# Substitutions in a minibinder for a DUF1488 protein

The target is a DUF1488 domain-containing protein from Pseudomonadota. Its site spans helices, loops and part of a strand, mixing charged and hydrophobic side chains.

Target sequence: MTNQTKTPLPPGADVGRRVVCAAVVLINGNGNDVMFTGARHFDGAMLRIIRLNPAIEQAFEDGISRNKQGFIDQRGVFMTRTEAWKVAQAAGQILRRCGGDDANGGTLYSENLY

Starting 83-residue minibinder: LRELRERVEAVASGKMSLDEAARQLRIAIEILADFADSAEFNRELLRLATAQADFLNSDDPKKKRESIEKQVEIARKLLDMLD

Modelled complex:
């Protein structure tokens, strides 16, 4: 699949919001949320970080319904899967469909991106 | 959850390539993680993720197939916990 369809933007132009990578957030309720990033949710990079610190690994295991899966944009701002779907769609980043991605008006998975 | 079990069982049928099986199991872990409902579930989710990393780190087709089989086993266990 060729990805070249448009003239490159000029220097300094805003490229608009885009999805950058997968993220998982531990929400602890005390403002000390921890975010893990990687190419895909629970990939080797995320696993190494989660398991590097036993306290973090325990917090993940204990974080039942509080943990969030999503993505970050190029400014590091977290997005839910449904927010990220809209961003990725507008940016032309959805390269393939996968089962479940049509829920709630669009639900992004890292498999949509690569 | 019915669609997710169907996805896991399609991988188990052995009718797809190892790379496609791995892709389907990566989708499965992302869906399963949204249903985390206990420390045991999250522990098994990390076991599933570890097996997926083992798949990527191996060049041996036999070890890759063993990883897929282990992922299916763990995914089935996770699905059973959600019943």
């Amino acid at each position: 699949m060729t990805n070249q369809t448009k003239t490159p933007l000029p220097p300094g132009a805003d490229v608009g919001r885009r999805v950058v990578c997968a993220a998982v957030v531990l929400i602890n309720g005390n403002g000390n949320d921890v975010m893990f990033t990687g190419a895909r949710h629970f990939d080797g990079a995320m696993l190494r970080i989660i398991r590097l610190n036993p306290a973090i690994e325990q917090a993940f295991e204990d974080g039942i319904s509080r943990n969030k899966q999503g993505f970050i944009d190029q400014r590091g701002v977290f997005m839910t899967r449904t927010e990220a779907w809209k961003v990725a769609q507008a940016a032309g980043q959805i390269l393939r469909r996968c089962g479940g991605d049509d829920a709630n008006g669009g639900t992004l998975y890292s498999e949509n991106l690569y | 959850l019915r669609e997710l079990r169907e996805r896991v069982e399609a991988v188990a049928s052995g009718k797809m390539s190892l790379d496609e099986a791995a892709r389907q199991l990566r989708i499965a872990i992302e869906i399963l993680a949204d249903f985390a409902d206990s420390a045991e579930f999250n522990r098994e989710l990390l076991r599933l993720a570890t097996a997926q990393a083992d798949f990527l780190n191996s060049d041996d087709p036999k070890k890759k197939r063993e990883s897929i089989e282990k992922q299916v086993e763990i995914a089935r266990k996770l699905l059973d916990m959600l019943d």

All structures and binding changes here are computed, and none is measured in a lab. Each variant is compared with its parent sequence, the best design up to that point. Substitutions are always in the binder.

## 1. A36I+D37H+L46G

Binder loop residues A36 and D37 have no steady target partners, while L46 in helix 3 rests against target F60 and E61. Is binding gained or reduced with A36I+D37H+L46G?

Prediction: Reduced, and no reliable bound arrangement emerges. Glycine may both remove packing and loosen the helix, though its effect is not isolated.

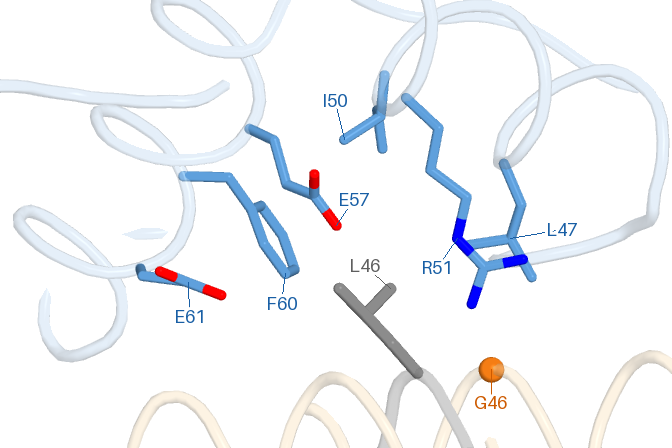
L46G near target F60 and E61, with the old side chain gray, the new residue orange and target residues blue. The close-ups each come from a single predicted structure, whose polar contacts are dashed; the text goes by what most predictions agree on, which may be fewer bonds.

## 2. A36I+A53D

Binder A36 makes no steady contact, and A53 in helix 3 grazes target L47. Would A36I+A53D bind any differently from the parent sequence?

Prediction: Yes, more strongly, and this becomes the parent sequence. I36 meets target S65, while D53 brushes target G44 and L47. Added loop packing may help, but either substitution could be responsible.

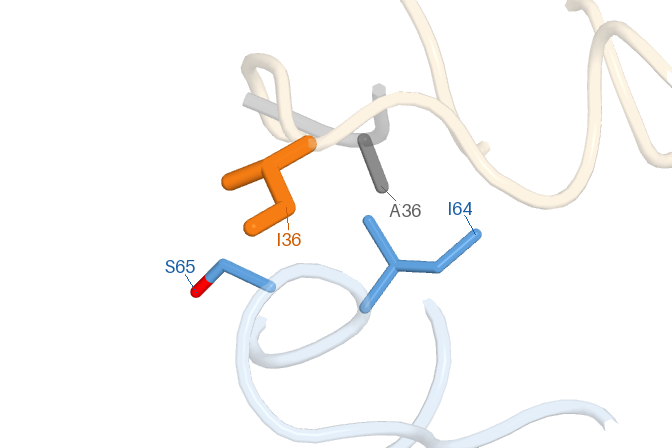
A36I beside target I64 and S65.

## 3. R47K

Binder R47 in helix 3 has no lasting contact with the target. Is R47K predicted to strengthen or weaken binding?

Prediction: Neither; binding stays about the same, and the parent sequence stands. Lysine also finds no partner, so this charge-preserving swap probably lies outside the interface.

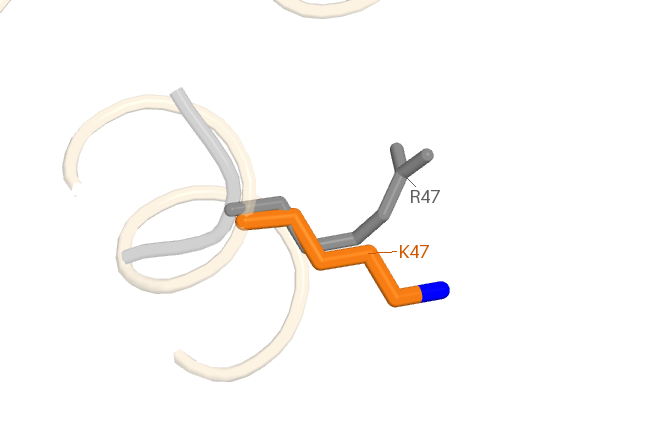
R47K, with no target residue near enough to draw.

## 4. A39G

Binder A39 in helix 3 lightly touches target E61. True or false: A39G makes a weaker binder.

Prediction: False; binding barely shifts, and A39 stays. G39 forms a backbone-to-backbone hydrogen bond with target E61, perhaps offset by glycine's cost to helix stability.

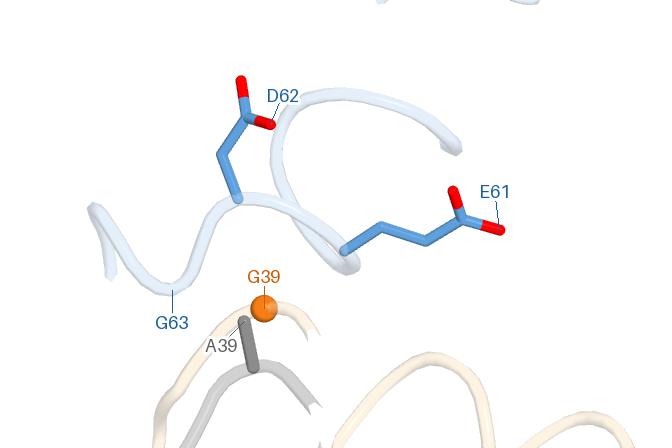
A39G beside target E61, D62 and G63.

## 5. R23Y+I29Q+I36Q

In binder helix 2, R23 skims target E111 and I29 skims target H41; loop residue I36 lies against target S65. Would R23Y+I29Q+I36Q hurt how the binder sticks?

Prediction: No, likely no real effect, and none is kept. Y23 presses against target E111, Q29 grazes target H41 and F42, and Q36 has no steady partner. Gains and losses may cancel.

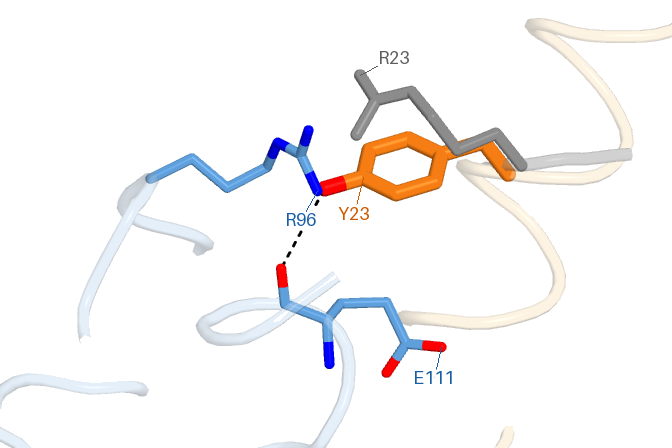
R23Y near target R96 and E111.

## 6. R26Y+I29R+L46R

Binder R26 in helix 2 lies along target R40 and hydrogen-bonds to the backbone of target H41, a residue that binder I29 grazes. L46 contacts target F60 and E61. Does R26Y+I29R+L46R do anything to binding at all?

Prediction: Yes, it weakens it greatly, leaving the binder's placement uncertain. Losing arginine's hydrogen bond may matter, as may adding positive charges near an arginine-rich surface.

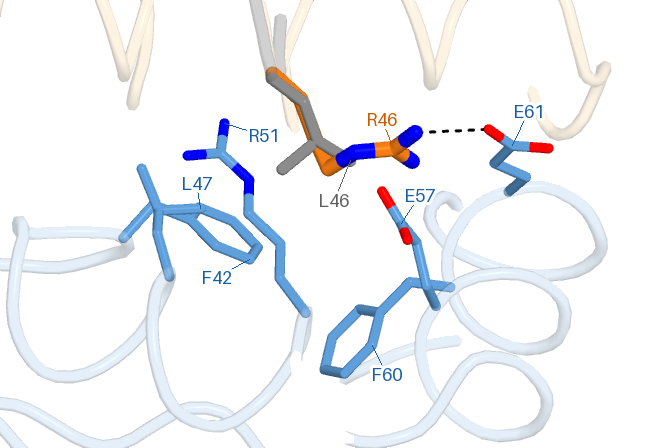
L46R near target R51, E57, F60 and E61.

## 7. L46I+A49L

In binder helix 3, L46 contacts target F60 and E61, and A49 sits against target L47. Is binding gained or reduced with L46I+A49L?

Prediction: Reduced. I46 keeps both partners, while L49 meets target F42 instead of L47. The larger residue may fit poorly, or isoleucine's branching may suit the helix less.

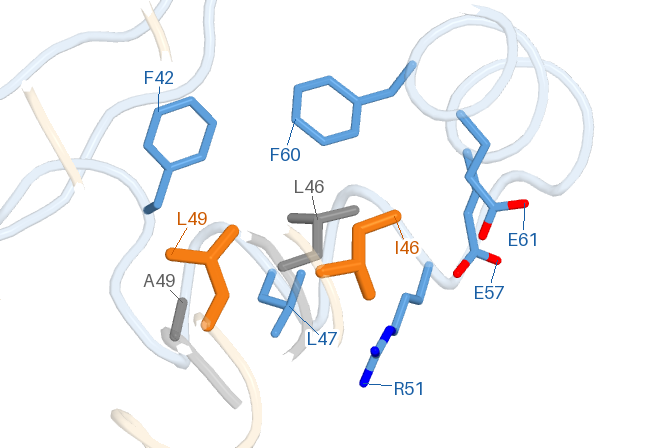
L46I+A49L with target F42, L47, F60 and E61.

## 8. R26Y+E30Q+T50Y

Binder R26 contacts target R40 and H41. E30 in helix 2 hydrogen-bonds to target H41 and S110 and forms a salt bridge with target R81. T50 in helix 3 hydrogen-bonds to target R51. Would R26Y+E30Q+T50Y bind any differently from the parent sequence?

Prediction: Yes, more weakly, with no dependable model of the complex. Neutral glutamine cannot keep the salt bridge, one plausible cause among several.

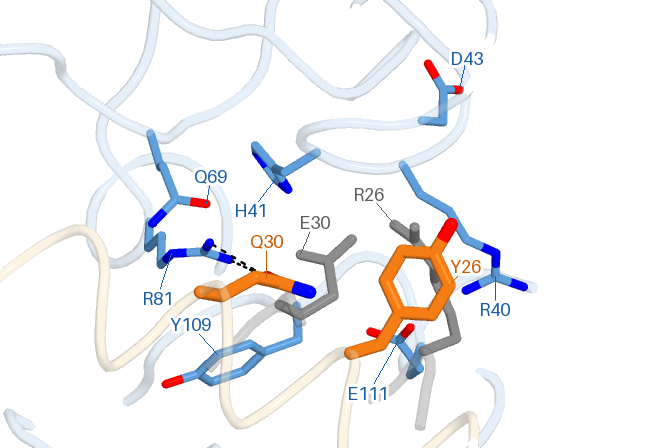
R26Y+E30Q near target R40, H41 and R81.

## 9. R26W+I31S+T50Y

Binder R26 contacts target R40 and H41, I31 in helix 2 leans on target Y109, and T50 bonds to target R51. Is R26W+I31S+T50Y predicted to strengthen or weaken binding?

Prediction: To weaken it. W26 meets target R40 and D43, and Y50 lies against target L47 and R51 while hydrogen-bonding to target E57. S31 hardly reaches target Y109. The new contacts apparently cannot repay the lost packing and hydrogen bonds.

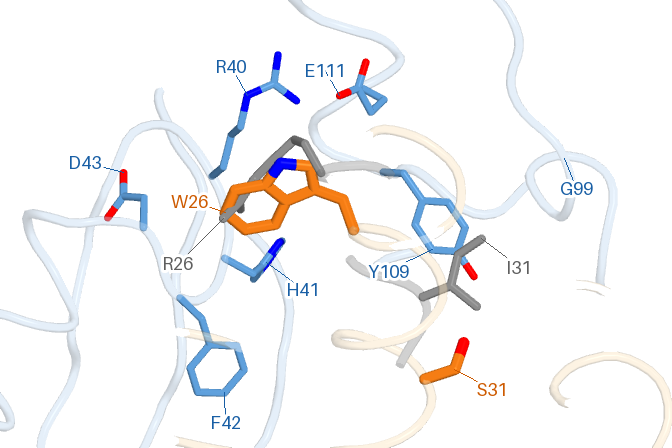
R26W+I31S with target R40, D43 and Y109.

## 10. E30H

Binder E30 links target H41, R81 and S110. True or false: E30H makes a weaker binder.

Prediction: True, it becomes weaker. H30 still touches target H41 and hydrogen-bonds to target E111, but glutamate's salt bridge and hydrogen bonds are gone. This lone substitution suggests that the original polar network matters.

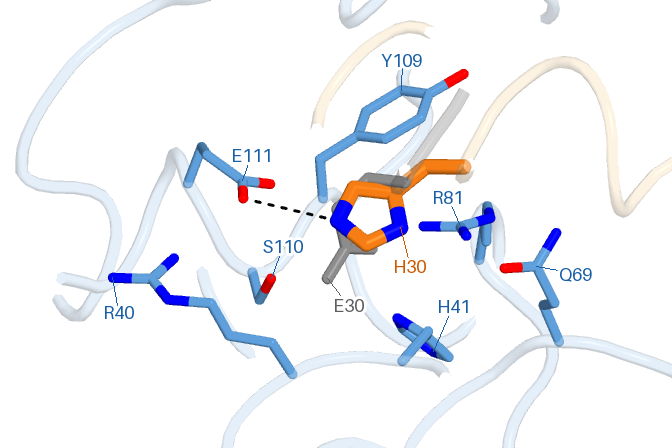
E30H among target H41, R81, S110 and E111.

## 11. R26T+A39R+A49Y

Binder R26 contacts target R40 and H41, A39 grazes target E61, and A49 sits against target L47. Would R26T+A39R+A49Y hurt how the binder sticks?

Prediction: Yes, it is expected to hurt, and the binder cannot be placed reliably. Tyrosine may crowd position 49, and threonine may be too short to replace arginine.

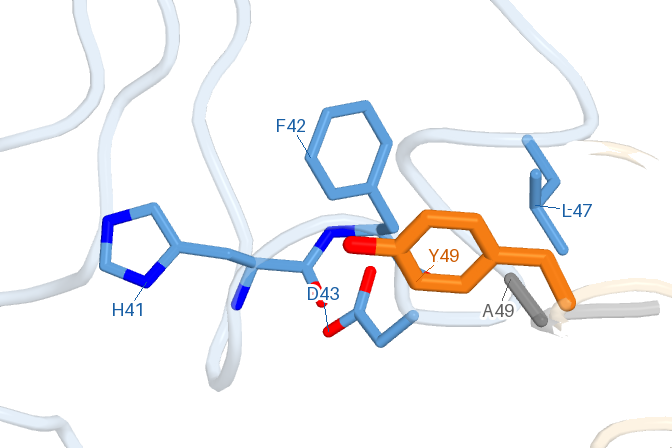
A49Y near target F42 and L47, with the variant overlaid on the parent sequence's pose.

## 12. R23H+L46E

Binder R23 brushes target E111, and L46 rests on target F60 and E61. Does R23H+L46E do anything to binding at all?

Prediction: Yes, it weakens it, and the new contacts are uncertain. E46 might be repelled by target E57 and E61, although H23 could contribute.

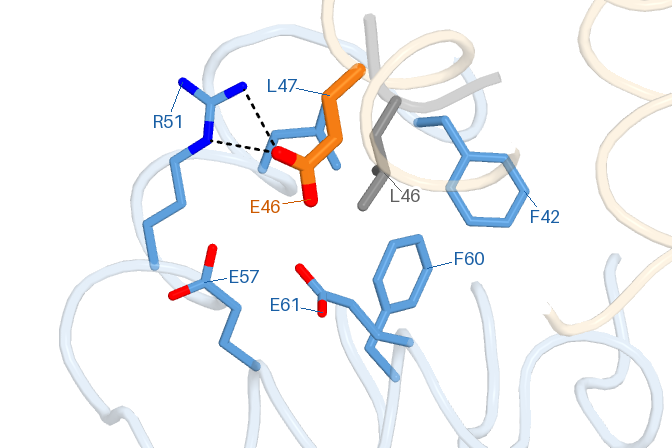
L46E near target R51, E57 and E61.

## 13. I27R+E30L

Binder I27 in helix 2 lies against target E111, and E30 bonds to target H41, R81 and S110. Is binding gained or reduced with I27R+E30L?

Prediction: Sharply reduced, with no trustworthy bound structure. Leucine cannot make glutamate's polar interactions, which probably explains part of the loss.

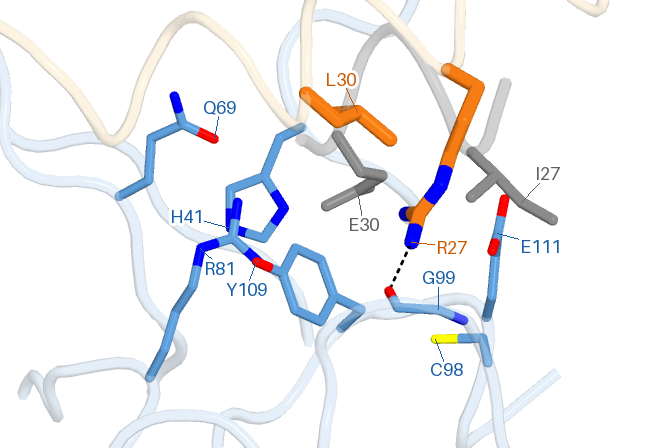
I27R+E30L near target H41, R81 and E111.

## 14. N42W

Binder N42 in helix 3 touches target E61 and I64 and hydrogen-bonds to the former's backbone. Would N42W bind any differently from the parent sequence?

Prediction: Yes, more strongly, so N42W is carried forward. The tryptophan nestles among target L26, F42, I50, I56 and F60. Burying its large ring in this hydrophobic patch likely outweighs the lost hydrogen bond.

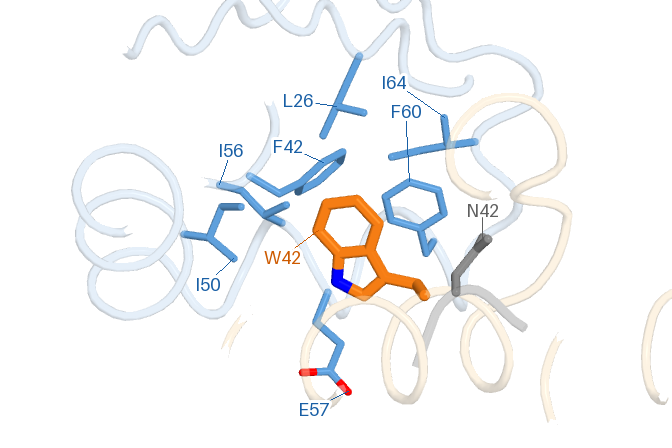
N42W among target L26, F42, I50, I56 and F60.

## 15. R26L+I36E

Binder R26 now lies along target R40 and forms a salt bridge with target E111, while I36 contacts target F60 and N67. Is R26L+I36E predicted to strengthen or weaken binding?

Prediction: To weaken it greatly. Binder L26 still meets target R40 but loses the salt bridge, and E36 only skims target R66 and N67. Lost charge pairing and lost hydrophobic packing may add up.

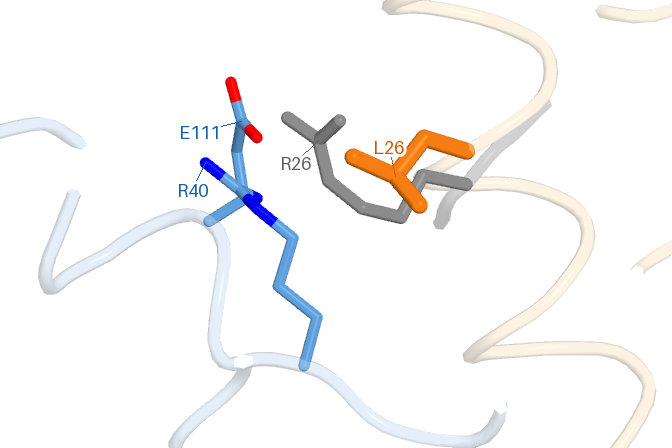
R26L beside target R40 and E111.

## 16. I31M+D34P+A49G

Binder I31 leans on target Y109, D34 in helix 2 grazes target Q69 and R81, and A49 meets target L47. True or false: I31M+D34P+A49G makes a weaker binder.

Prediction: True. P34 settles against target Y109, but M31 and G49 keep only faint contacts. Proline and glycine may also destabilize their helices.

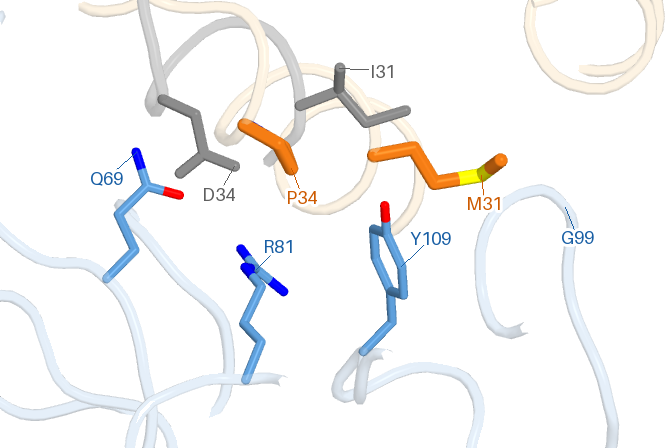
I31M+D34P with target Q69, R81 and Y109.

## 17. E30D+I36A

Binder E30 bonds to target H41, R81 and S110, and I36 contacts target F60 and N67. Would E30D+I36A hurt how the binder sticks?

Prediction: Yes, it should hurt. D30 keeps the hydrogen bonds but loses the salt bridge and lies near negative target E111, while A36 meets target I64. Aspartate may be too short, though alanine could also explain the loss.

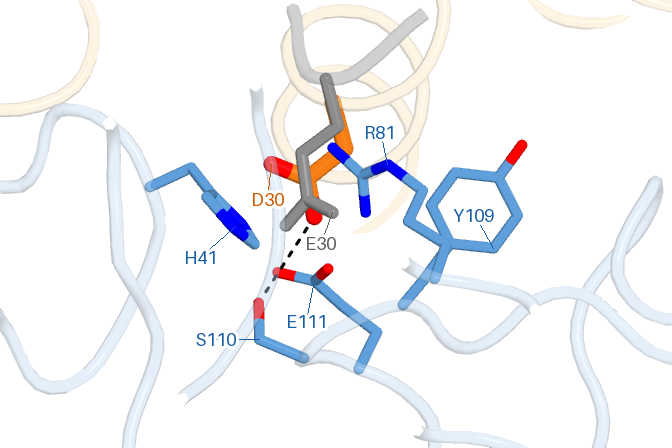
E30D among target H41, R81, S110 and E111.

## 18. I36A

Binder I36 rests against target F60 and N67. Does I36A alone do anything to binding?

Prediction: Yes, it weakens it. A36 only brushes target N67, and binder E30 loses hydrogen bonds to target R81 and S110. In this parent sequence, isoleucine's bulk seems to help seat the binder.

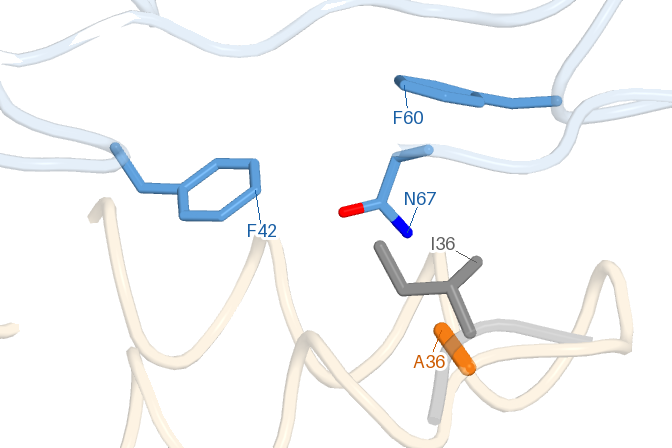
I36A near target F42, F60 and N67.

## 19. S13T+D34A+L46K

Binder S13 in helix 1 has no steady partner, D34 grazes target Q69 and R81, and L46 now contacts target F42 and I50. Is binding gained or reduced with S13T+D34A+L46K?

Prediction: Gained by a large margin, and all three are kept. The binder shifts position, and A34 meets target Y109. K46 forms a salt bridge with target E57 and lies along target R51 despite their like charges. T13 still has no steady contact, so the other two are likelier causes, though neither is tested alone.

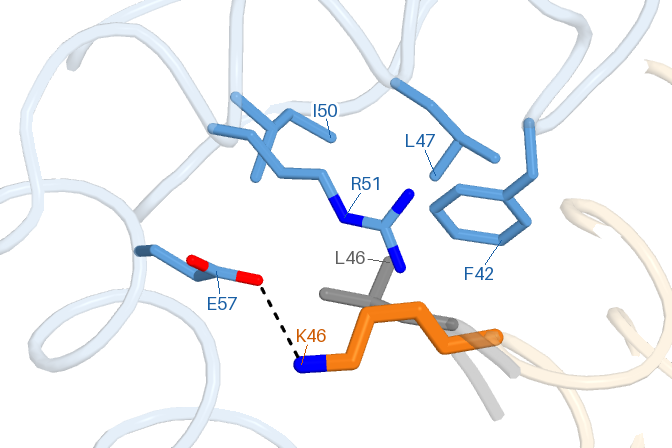
L46K near target F42, I50, R51 and E57.

## What does this target want from a binder?

The best design carries S13T+D34A+A36I+N42W+L46K+A53D. Its interface is modelled with confidence, and it is predicted to bind far better than the start.

Final sequence: LRELRERVEAVATGKMSLDEAARQLRIAIEILAAFIDSAEFWRELKRLATAQDDFLNSDDPKKKRESIEKQVEIARKLLDMLD

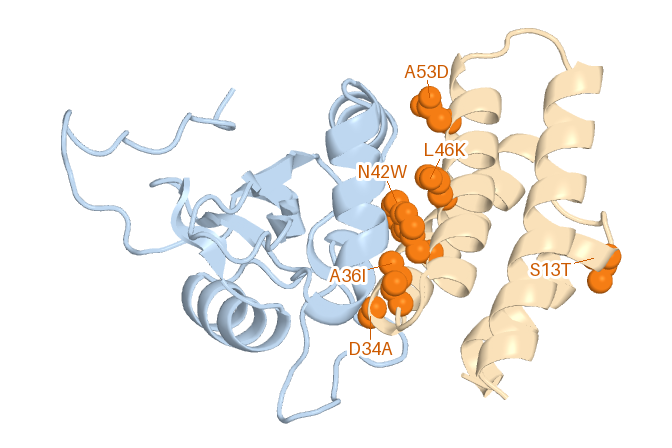
The final complex, with the target pale blue, the binder pale orange and side chains that differ from the start as orange spheres.

On binder helix 2, the predictions favor glutamate at 30, whose charge and reach suit target H41, R81 and S110. They also favor arginine at 26 beside target R40 and H41, although it is never replaced alone. Nonpolar I31 and A34 rest against target Y109, and I27 against target E111.

Around target F42, F60 and I64, the predictions favor hydrophobic bulk: tryptophan at binder position 42 and isoleucine at 36, each supported by a single substitution. Further along helix 3, the favored design pairs K46 with target E57, T50 with target R51 and D53 with target R48, and keeps a small alanine at 49. These choices rest on combined substitutions, and positive charge at 46 is no guarantee, since the variant with arginine there fares much worse.

The predictions argue against replacing binder E30 or shrinking I36 to alanine. More tentatively, they disfavor losing R26, adding bulk at 49, placing an acid at 36 or 46, and putting proline at 34 or glycine at 46 or 49.